Target, a phosphopantetheine-binding protein from Nocardia: MANETPTFHIVRQRLSEVLQIDETAIEPEAMLLALPGVDSLRLVEVVVRVENDLGVSLLNQEESLLKVRTVADLADLAELTERSR

Starting binder, a nanobody, numbered sequentially along the chain: QVQLQESGGGLVQAGGSLRLSCAASGGTISNYNMGWFRQAPGKEREFVAASRQRYGSAYYADSVRGRFTISRDNAKNTVYLEMNSLKPEDTAVYYCAAVRPLSPGLDFPDRWSFWGQGTQVTVSS

Every structure and every outcome below is computed, inferred from how favorably a structure prediction model judges the interface, and none is measured.

## Trial 1: Y59F

The starting design is the first incumbent, the design each change must beat. Y59 sits in the binder's CDR2. What happens if its ring stays but its hydroxyl goes?

The change is predicted to be tolerated, with no real gain or loss, so the incumbent stays. Y59 lies against the target's E29 and T70; F59 keeps E29 but loses T70. Elsewhere, P104 reaches the target's D76 and L77, and the backbone of G105 hydrogen-bonds to D73. Probably the aromatic ring matters more here than the hydroxyl.

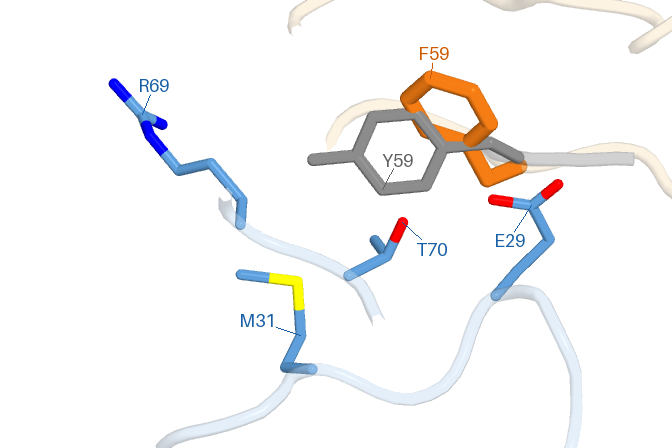
Close-up of Y59F, with the old side chain in gray, the new one in orange and the target's E29, M31, R69 and T70 in blue. The close-ups each come from a single predicted structure, whose polar contacts are dashed; the discussion ignores those that don't recur across predictions.

## Trial 2: P104E

P104 is in CDR3. Does a longer, negatively charged side chain serve better there?

By the model, this variant is less likely to bind, and the incumbent stays. P104 touches only the target's K67. E104 keeps that contact, adds a hydrogen bond to S64, and also meets V68 and D73. The new contacts look like gains, but D73 is acidic too, and repulsion between the two negative charges may outweigh them.

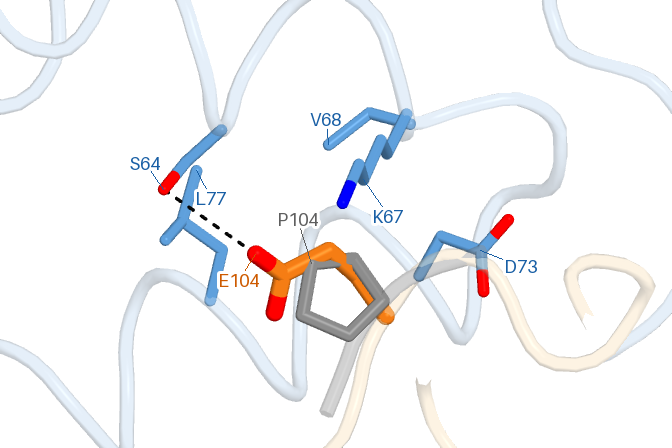
Close-up of P104E with the target's S64, K67, V68, D73 and L77.

## Trial 3: S57E

S57 is a small polar residue in CDR2. Can it become a glutamate?

The change is predicted to be severely damaging, and the incumbent stays. S57 hydrogen-bonds to the target's E29 and rests against it. With E57 the model can no longer place the binder reliably. A bulkier side chain carrying the same charge as E29 would plausibly be pushed away.

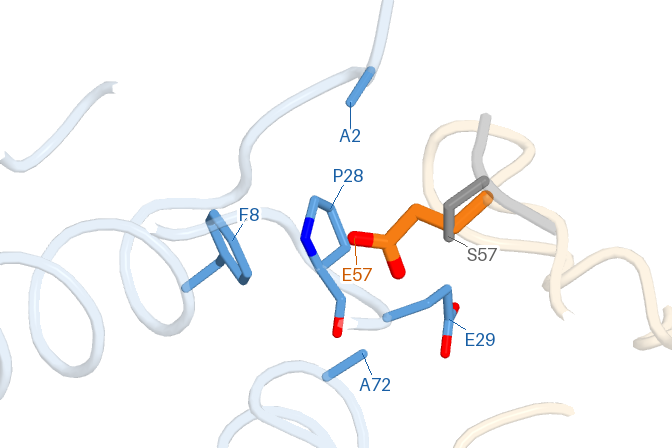
Close-up of S57E, the variant laid onto the earlier design's pose, with the target's A2, F8, P28, E29 and A72.

## Trial 4: Y55F/A58Y

Two CDR2 changes arrive together: Y55 loses its hydroxyl, and the small A58 becomes a tyrosine. Does the pair help?

The pair is predicted to be tolerated, about level with the incumbent, which stays. F55 still lies against the target's F8, P28 and A72 but gives up the tyrosine's hydrogen bond to D76. Residue 58 makes only marginal contact with E29 either way. The binder's R54 gains a salt bridge with D76, and G105's backbone hydrogen-bonds to D73. The retained ring at 55 may explain the small effect, though the changes were not separated.

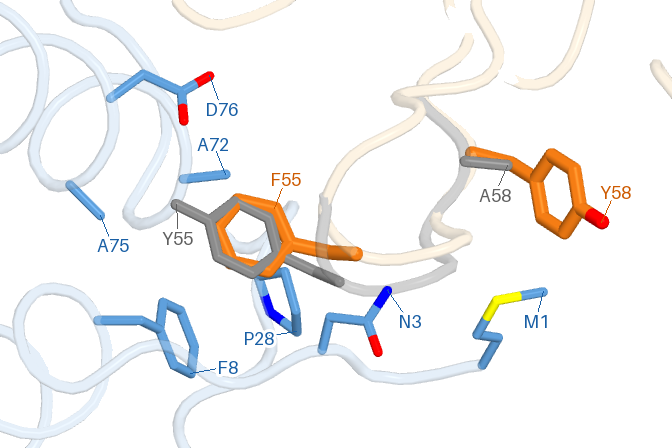
Close-up of Y55F/A58Y with the target's M1, N3, F8, P28, A72, A75 and D76.

## Trial 5: R52G

R52, in CDR2, is long and positively charged. What if the side chain is removed altogether?

The model expects severe damage, and the incumbent stays. R52 forms salt bridges with the target's E29, D73 and D76, hydrogen-bonds to T70 and lies against A72. Glycine has no side chain to do any of this, and the predicted placement becomes unreliable. The loss of charge beside an acidic patch is the likely cause.

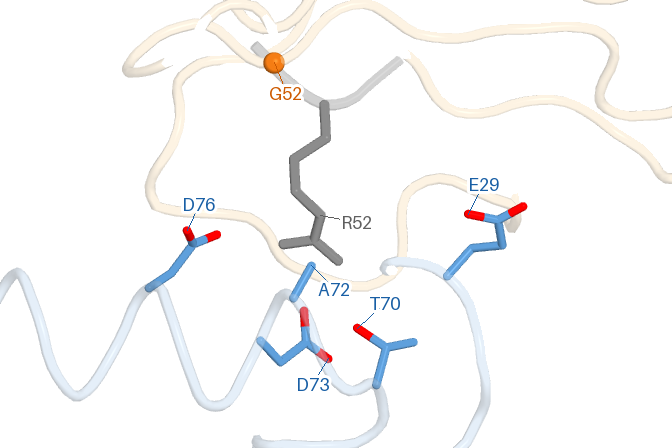
Close-up of R52G with the target's E29, T70, A72, D73 and D76.

## Trial 6: S57I/D110W

Here S57 in CDR2 becomes a greasy, branched isoleucine, while D110 in CDR3 becomes a large tryptophan. Can the interface absorb both?

This pair is far less likely to bind, by the model, and the incumbent stays. S57 holds the target's E29 through a hydrogen bond, which isoleucine's side chain cannot make; D110 only grazes K67. No trustworthy pose remains. The lost polarity at 57 is a plausible contributor, but the trial cannot divide the blame.

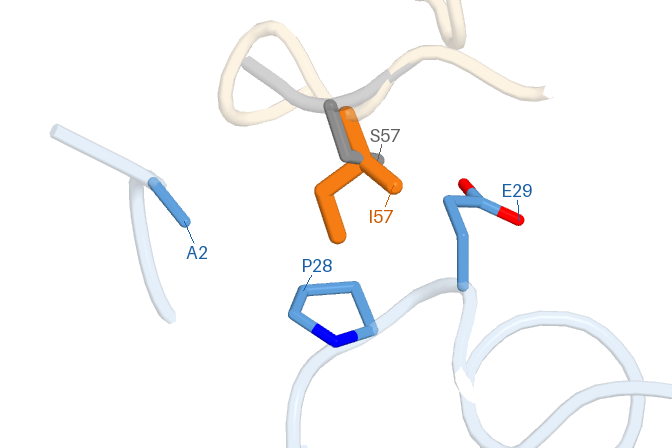
Close-up of S57I, the variant laid onto the earlier design's pose, with the target's A2, P28 and E29.

## Trial 7: R52K

Lysine keeps the positive charge of R52. Is charge enough?

Apparently not: the change is predicted to be severely damaging, and the incumbent stays. The arginine's salt bridges with the target's E29, D73 and D76, and its hydrogen bond to T70, have no dependable replacement, because the model finds no pose it trusts. Arginine can form more hydrogen bonds than lysine, which may be what this spot demands.

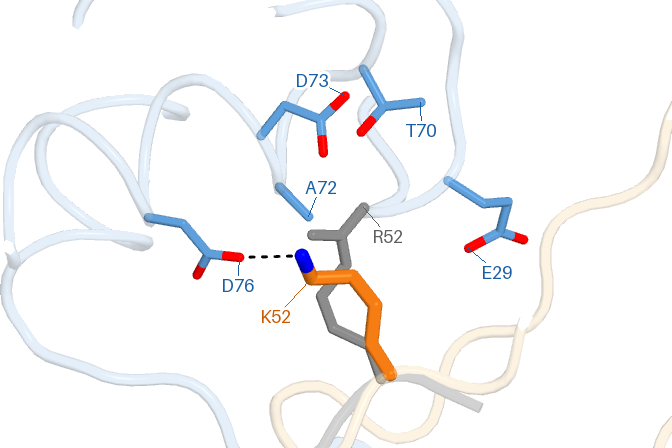
Close-up of R52K with the target's E29, T70, A72, D73 and D76.

## Trial 8: Y55M/D107E

In CDR2, Y55 becomes a flexible, greasy methionine; in CDR3, D107 becomes the longer acid. Does the pair hold up?

A large loss is predicted, and the incumbent stays. M55 still touches the target's F8 and A72 but loses P28 and the hydrogen bond to D76. E107 keeps the salt bridge with R69 yet comes near D73, which has the same charge. New contacts, P104 with L77 and G105's backbone with D73, do not compensate. Either the missing ring or the charge clash could contribute.

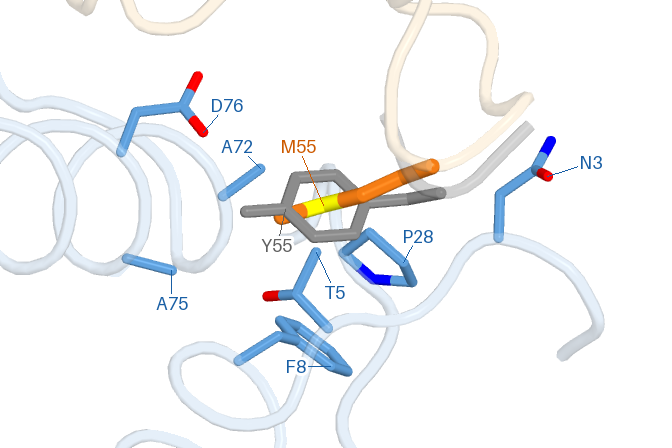
Close-up of Y55M with the target's N3, T5, F8, P28, A72, A75 and D76.

## Trial 9: R52F

Could a large aromatic ring replace R52 by resting on the target's surface instead?

The change is predicted to be severely damaging, so the incumbent stays. The target's E29, D73 and D76 lose their salt-bridge partner, T70 loses its hydrogen bond, and the model has no firm placement to offer. An uncharged, greasy ring is probably a poor match for so many acids.

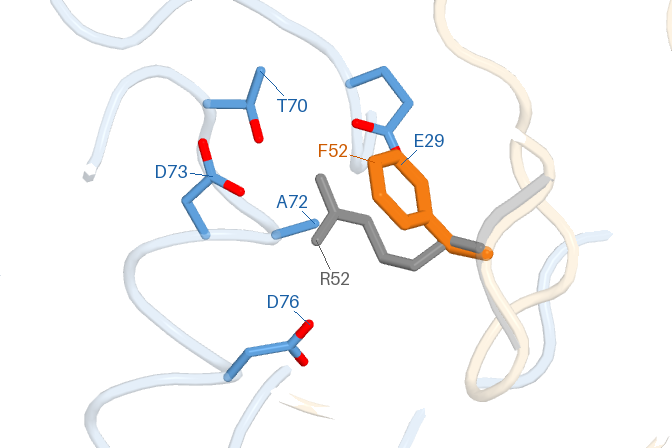
Close-up of R52F, the variant laid onto the earlier design's pose, with the target's E29, T70, A72, D73 and D76.

## Trial 10: Y55R/S57Y

Two CDR2 positions change at once: Y55 takes on a positive charge, and S57 takes on a bulky ring. Is the loop better for it?

By the model, it is far less likely to bind, and the incumbent stays. Y55's contacts with the target's F8, P28, A72 and D76, and S57's with E29, all lose their reliable footing. Arginine lacks the aromatic ring that suits F8 and P28, and tyrosine is much larger than serine; either may be at fault.

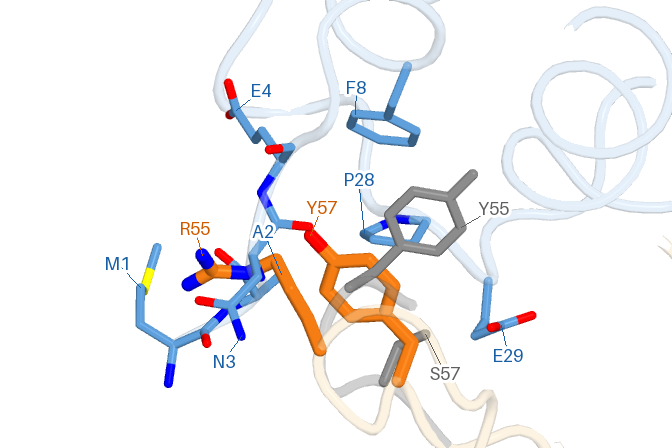
Close-up of Y55R/S57Y, the variant laid onto the earlier design's pose, with the target's M1, A2, N3, E4, F8, P28 and E29.

## Trial 11: Y55N

Asparagine is polar and can hydrogen-bond, but it is small and has no ring. Can it stand in for Y55 on its own?

No: severe damage is predicted, and the incumbent stays. Y55 combines broad contact with the target's F8, P28 and A72 with a hydrogen bond to D76. With N55 the pose is no longer dependable. Asparagine is likely too small and too polar to cover that greasy surface.

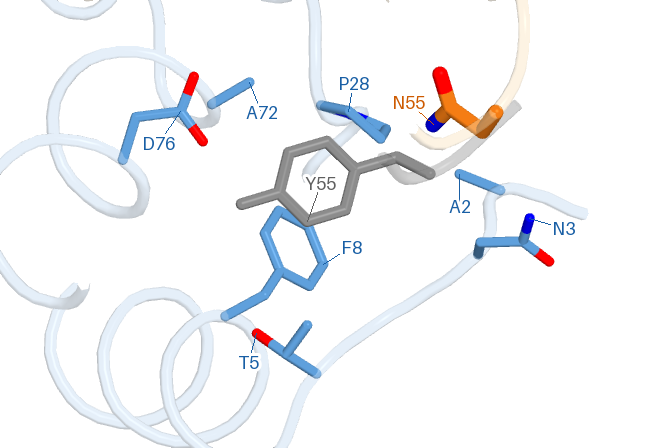
Close-up of Y55N with the target's A2, N3, T5, F8, P28, A72 and D76.

## Trial 12: R111Q

R111 lies near the end of CDR3. What does swapping its positive charge for a neutral, polar side chain do?

The change is predicted to be advantageous, and R111Q is carried forward in a new incumbent. Both R111 and Q111 rest against the target's K67, so the listed contact is the same. The likely difference is charge: arginine and lysine repel each other, while glutamine is neutral.

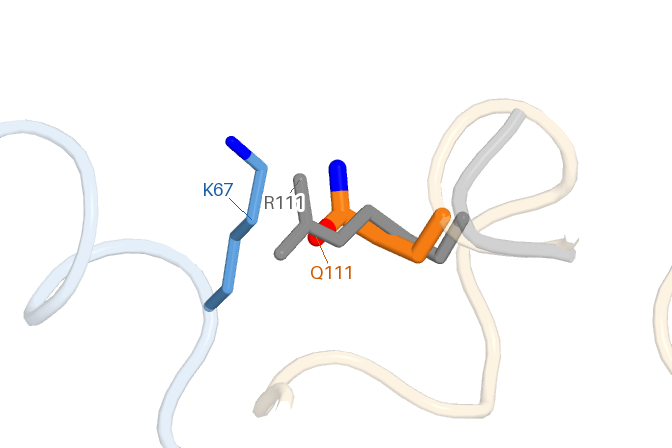
Close-up of R111Q with the target's K67.

## Trial 13: S57Y/Y59H

Starting from the design with Q111, S57 becomes a tyrosine and Y59 a histidine, both in CDR2. Does the loop accept them?

The pair is predicted to be severely damaging, and the incumbent stays. S57 hydrogen-bonds to the target's E29, while Y59 lies against E29, M31 and T70. Neither replacement has a credible pose. Bulk at 57 is a reasonable suspect, but the trial does not isolate it from the histidine.

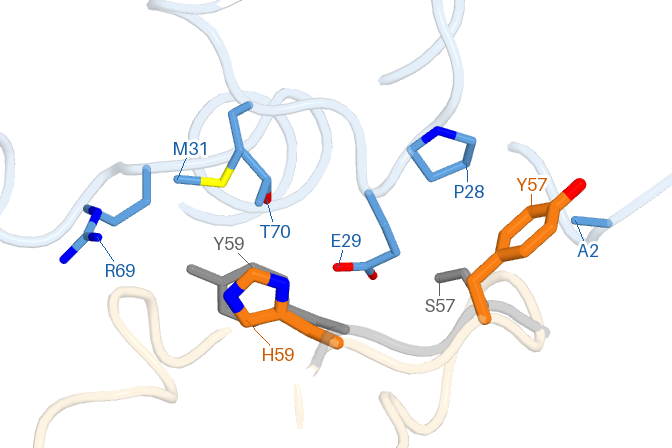
Close-up of S57Y/Y59H with the target's A2, P28, E29, M31, R69 and T70.

## Trial 14: L102I

Leucine and isoleucine are equally greasy and differ only in shape. Does that matter at 102, in CDR3?

The variant is less likely to bind, by the model, and the incumbent stays. I102 meets the same target residues as L102: D76, E79, L80 and R83. Nearby, P104 trades K67 for L77 and L80, and G105's backbone gains a hydrogen bond to D73. These contacts do not explain the loss.

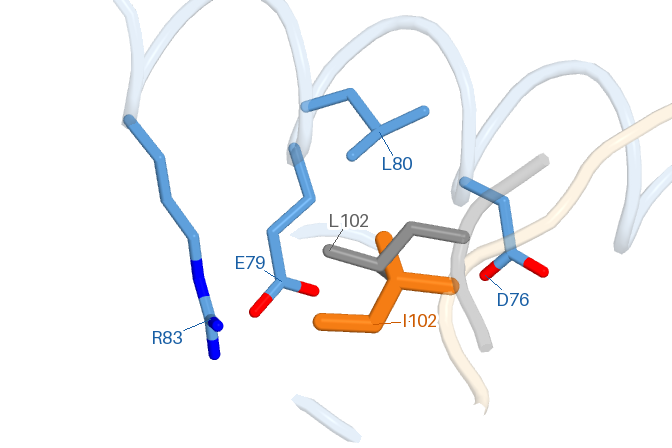
Close-up of L102I with the target's D76, E79, L80 and R83.

## Trial 15: P104Y

What if P104 becomes a tyrosine, which has both a ring and a hydroxyl?

The change is predicted to be advantageous, and P104Y joins R111Q in the new incumbent. P104 touches only the target's K67. Y104 hydrogen-bonds to S64 and lies against S64, K67, D73 and L77. Y55 now also rests on D76, G105's backbone hydrogen-bonds to D73, and D110 forms a salt bridge with K67. A large side chain that is partly greasy and partly polar seems to suit this mixed surface.

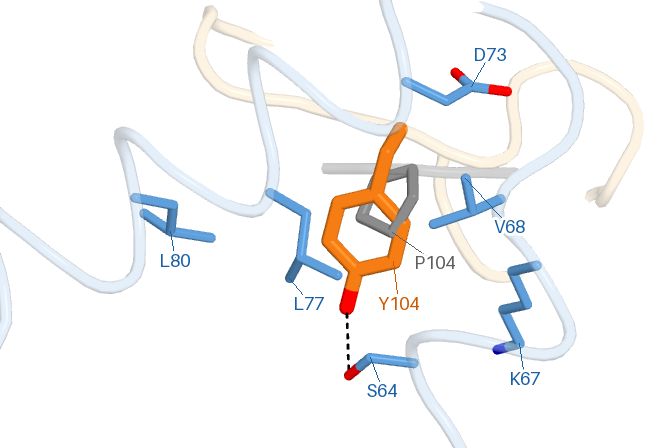
Close-up of P104Y with the target's S64, K67, V68, D73, L77 and L80.

## Trial 16: Y104L

Is the tyrosine at 104 useful merely for its greasy bulk? Leucine tests that.

The change is predicted to be damaging, and the incumbent keeps Y104. L104 still lies against the target's S64, K67 and L77, and swaps D73 for D76, but it loses the hydrogen bond to S64. G105's backbone hydrogen bonds to K67 and D73 vanish, as does Y59's contact with M31. Greasy contact without a polar group appears insufficient.

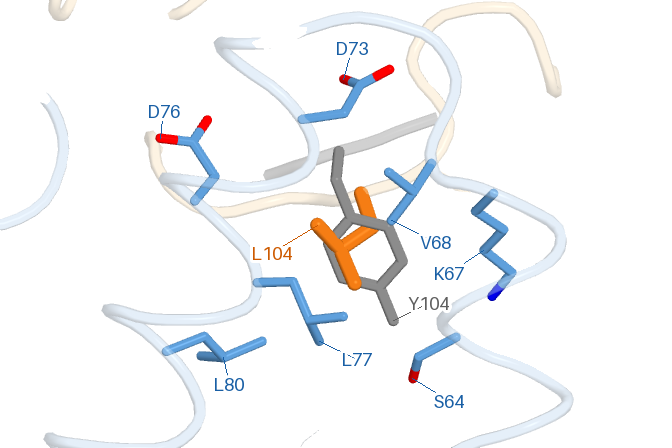
Close-up of Y104L with the target's S64, K67, V68, D73, D76, L77 and L80.

## Trial 17: Y104R/D107G

Two CDR3 changes come together: Y104 becomes a positively charged arginine, and D107 loses its side chain. What follows?

The outcome is a large predicted loss, and the incumbent stays. Y104's hydrogen bond to the target's S64 and D107's salt bridge with R69 both disappear from any trustworthy pose. Arginine would sit near K67, a like charge, and glycine cannot pair with R69. Both are plausible causes, and neither is isolated.

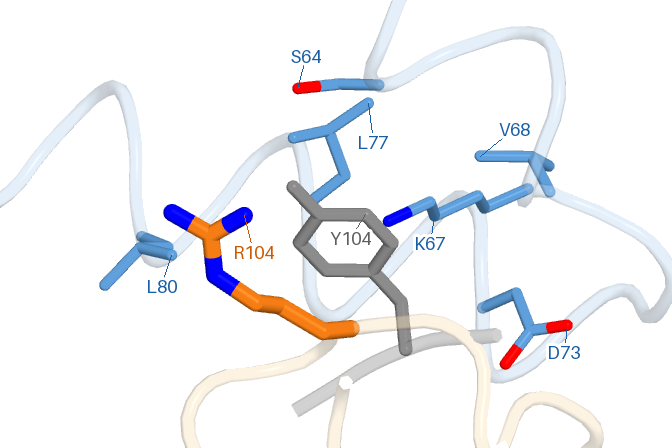
Close-up of Y104R, the variant laid onto the earlier design's pose, with the target's S64, K67, V68, D73, L77 and L80.

## Trial 18: R54Q

R54, in CDR2, has acids within reach but also the target's positively charged R83 close by. Would a neutral glutamine be a better compromise?

The change is predicted to be damaging, so the incumbent stays. R54 forms salt bridges with the target's D76 and E79. Q54 makes neither and rests on T5 instead, while Y55 loses its contact with D76. Attraction to the acids probably outweighs the repulsion from R83.

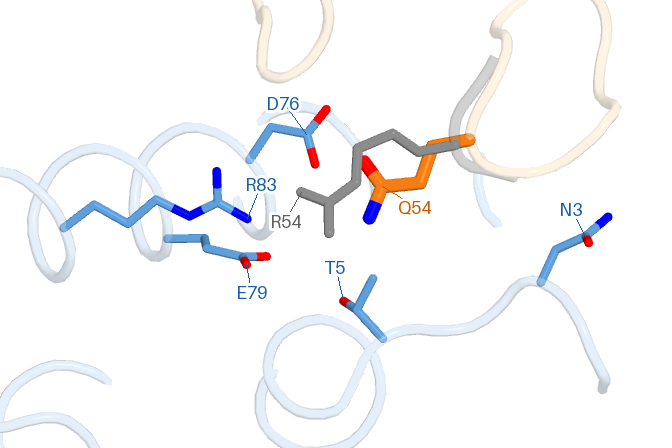
Close-up of R54Q with the target's N3, T5, D76, E79 and R83.

## Trial 19: Y59H/L102I

Histidine at 59 and isoleucine at 102 return, now together and alongside Y104. Does the new setting change their fate?

The pair is more likely to bind, by the model, and both changes are carried forward. H59 keeps the target's E29 and T70 but drops M31; I102 meets the same D76, E79, L80 and R83 as L102. R52 now also lies against E29, and Y104 against L80, while G105 loses its backbone-to-backbone hydrogen bond with K67. The contacts do not clearly explain the gain, and it cannot be assigned to either change.

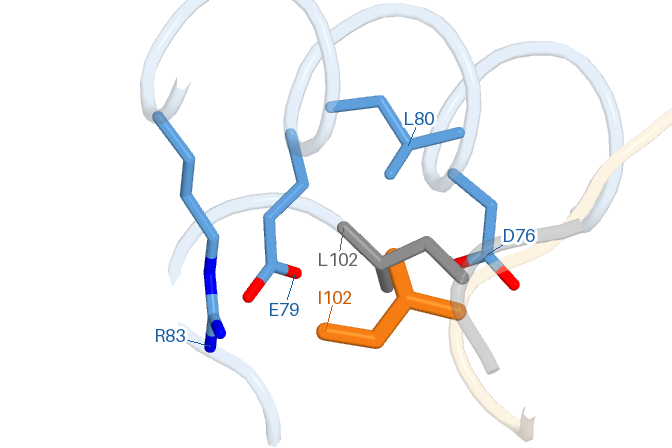
Close-up of L102I with the target's D76, E79, L80 and R83.

## The final design

The last incumbent is the overall best. It carries Y59H, L102I, P104Y and R111Q, and is predicted to be far better than the start, with a confidently modelled interface: QVQLQESGGGLVQAGGSLRLSCAASGGTISNYNMGWFRQAPGKEREFVAASRQRYGSAHYADSVRGRFTISRDNAKNTVYLEMNSLKPEDTAVYYCAAVRPISYGLDFPDQWSFWGQGTQVTVSS

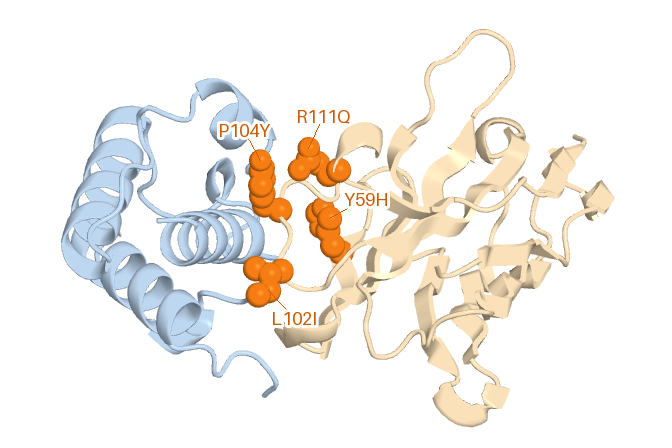
The whole final complex, with the target in pale blue, the binder in pale orange and the side chains that differ from the start as orange spheres.

## What this target wants

The predictions favor a CDR2 that answers the target's acids. Position 52 wants arginine specifically: glycine, lysine and phenylalanine each fail badly alone. Position 54 also favors arginine over glutamine. Position 55 favors an aromatic ring against F8, P28 and A72; phenylalanine is tolerated alongside A58Y, asparagine fails alone, and methionine and arginine fail in pairs. Position 57 favors small, polar serine beside E29. Glutamate fails there alone, while isoleucine and tyrosine fail only in company, so the case against them is less certain.

In CDR3, position 104 favors tyrosine, which pairs a ring with a hydrogen bond to S64; proline, leucine and glutamate all fare worse. Position 111 favors neutral glutamine over arginine beside K67. D107 pairs with R69, but its changes were never tested alone.

Positions 59 and 102 stay open. Phenylalanine is tolerated at 59, and histidine succeeds only in a pair. Isoleucine at 102 is worse alone in an earlier design, yet part of a later gain. Above all, the predictions advise against removing positive charge near E29, D73, D76 and E79, adding negative charge near E29 or D73, and placing positive charge against K67.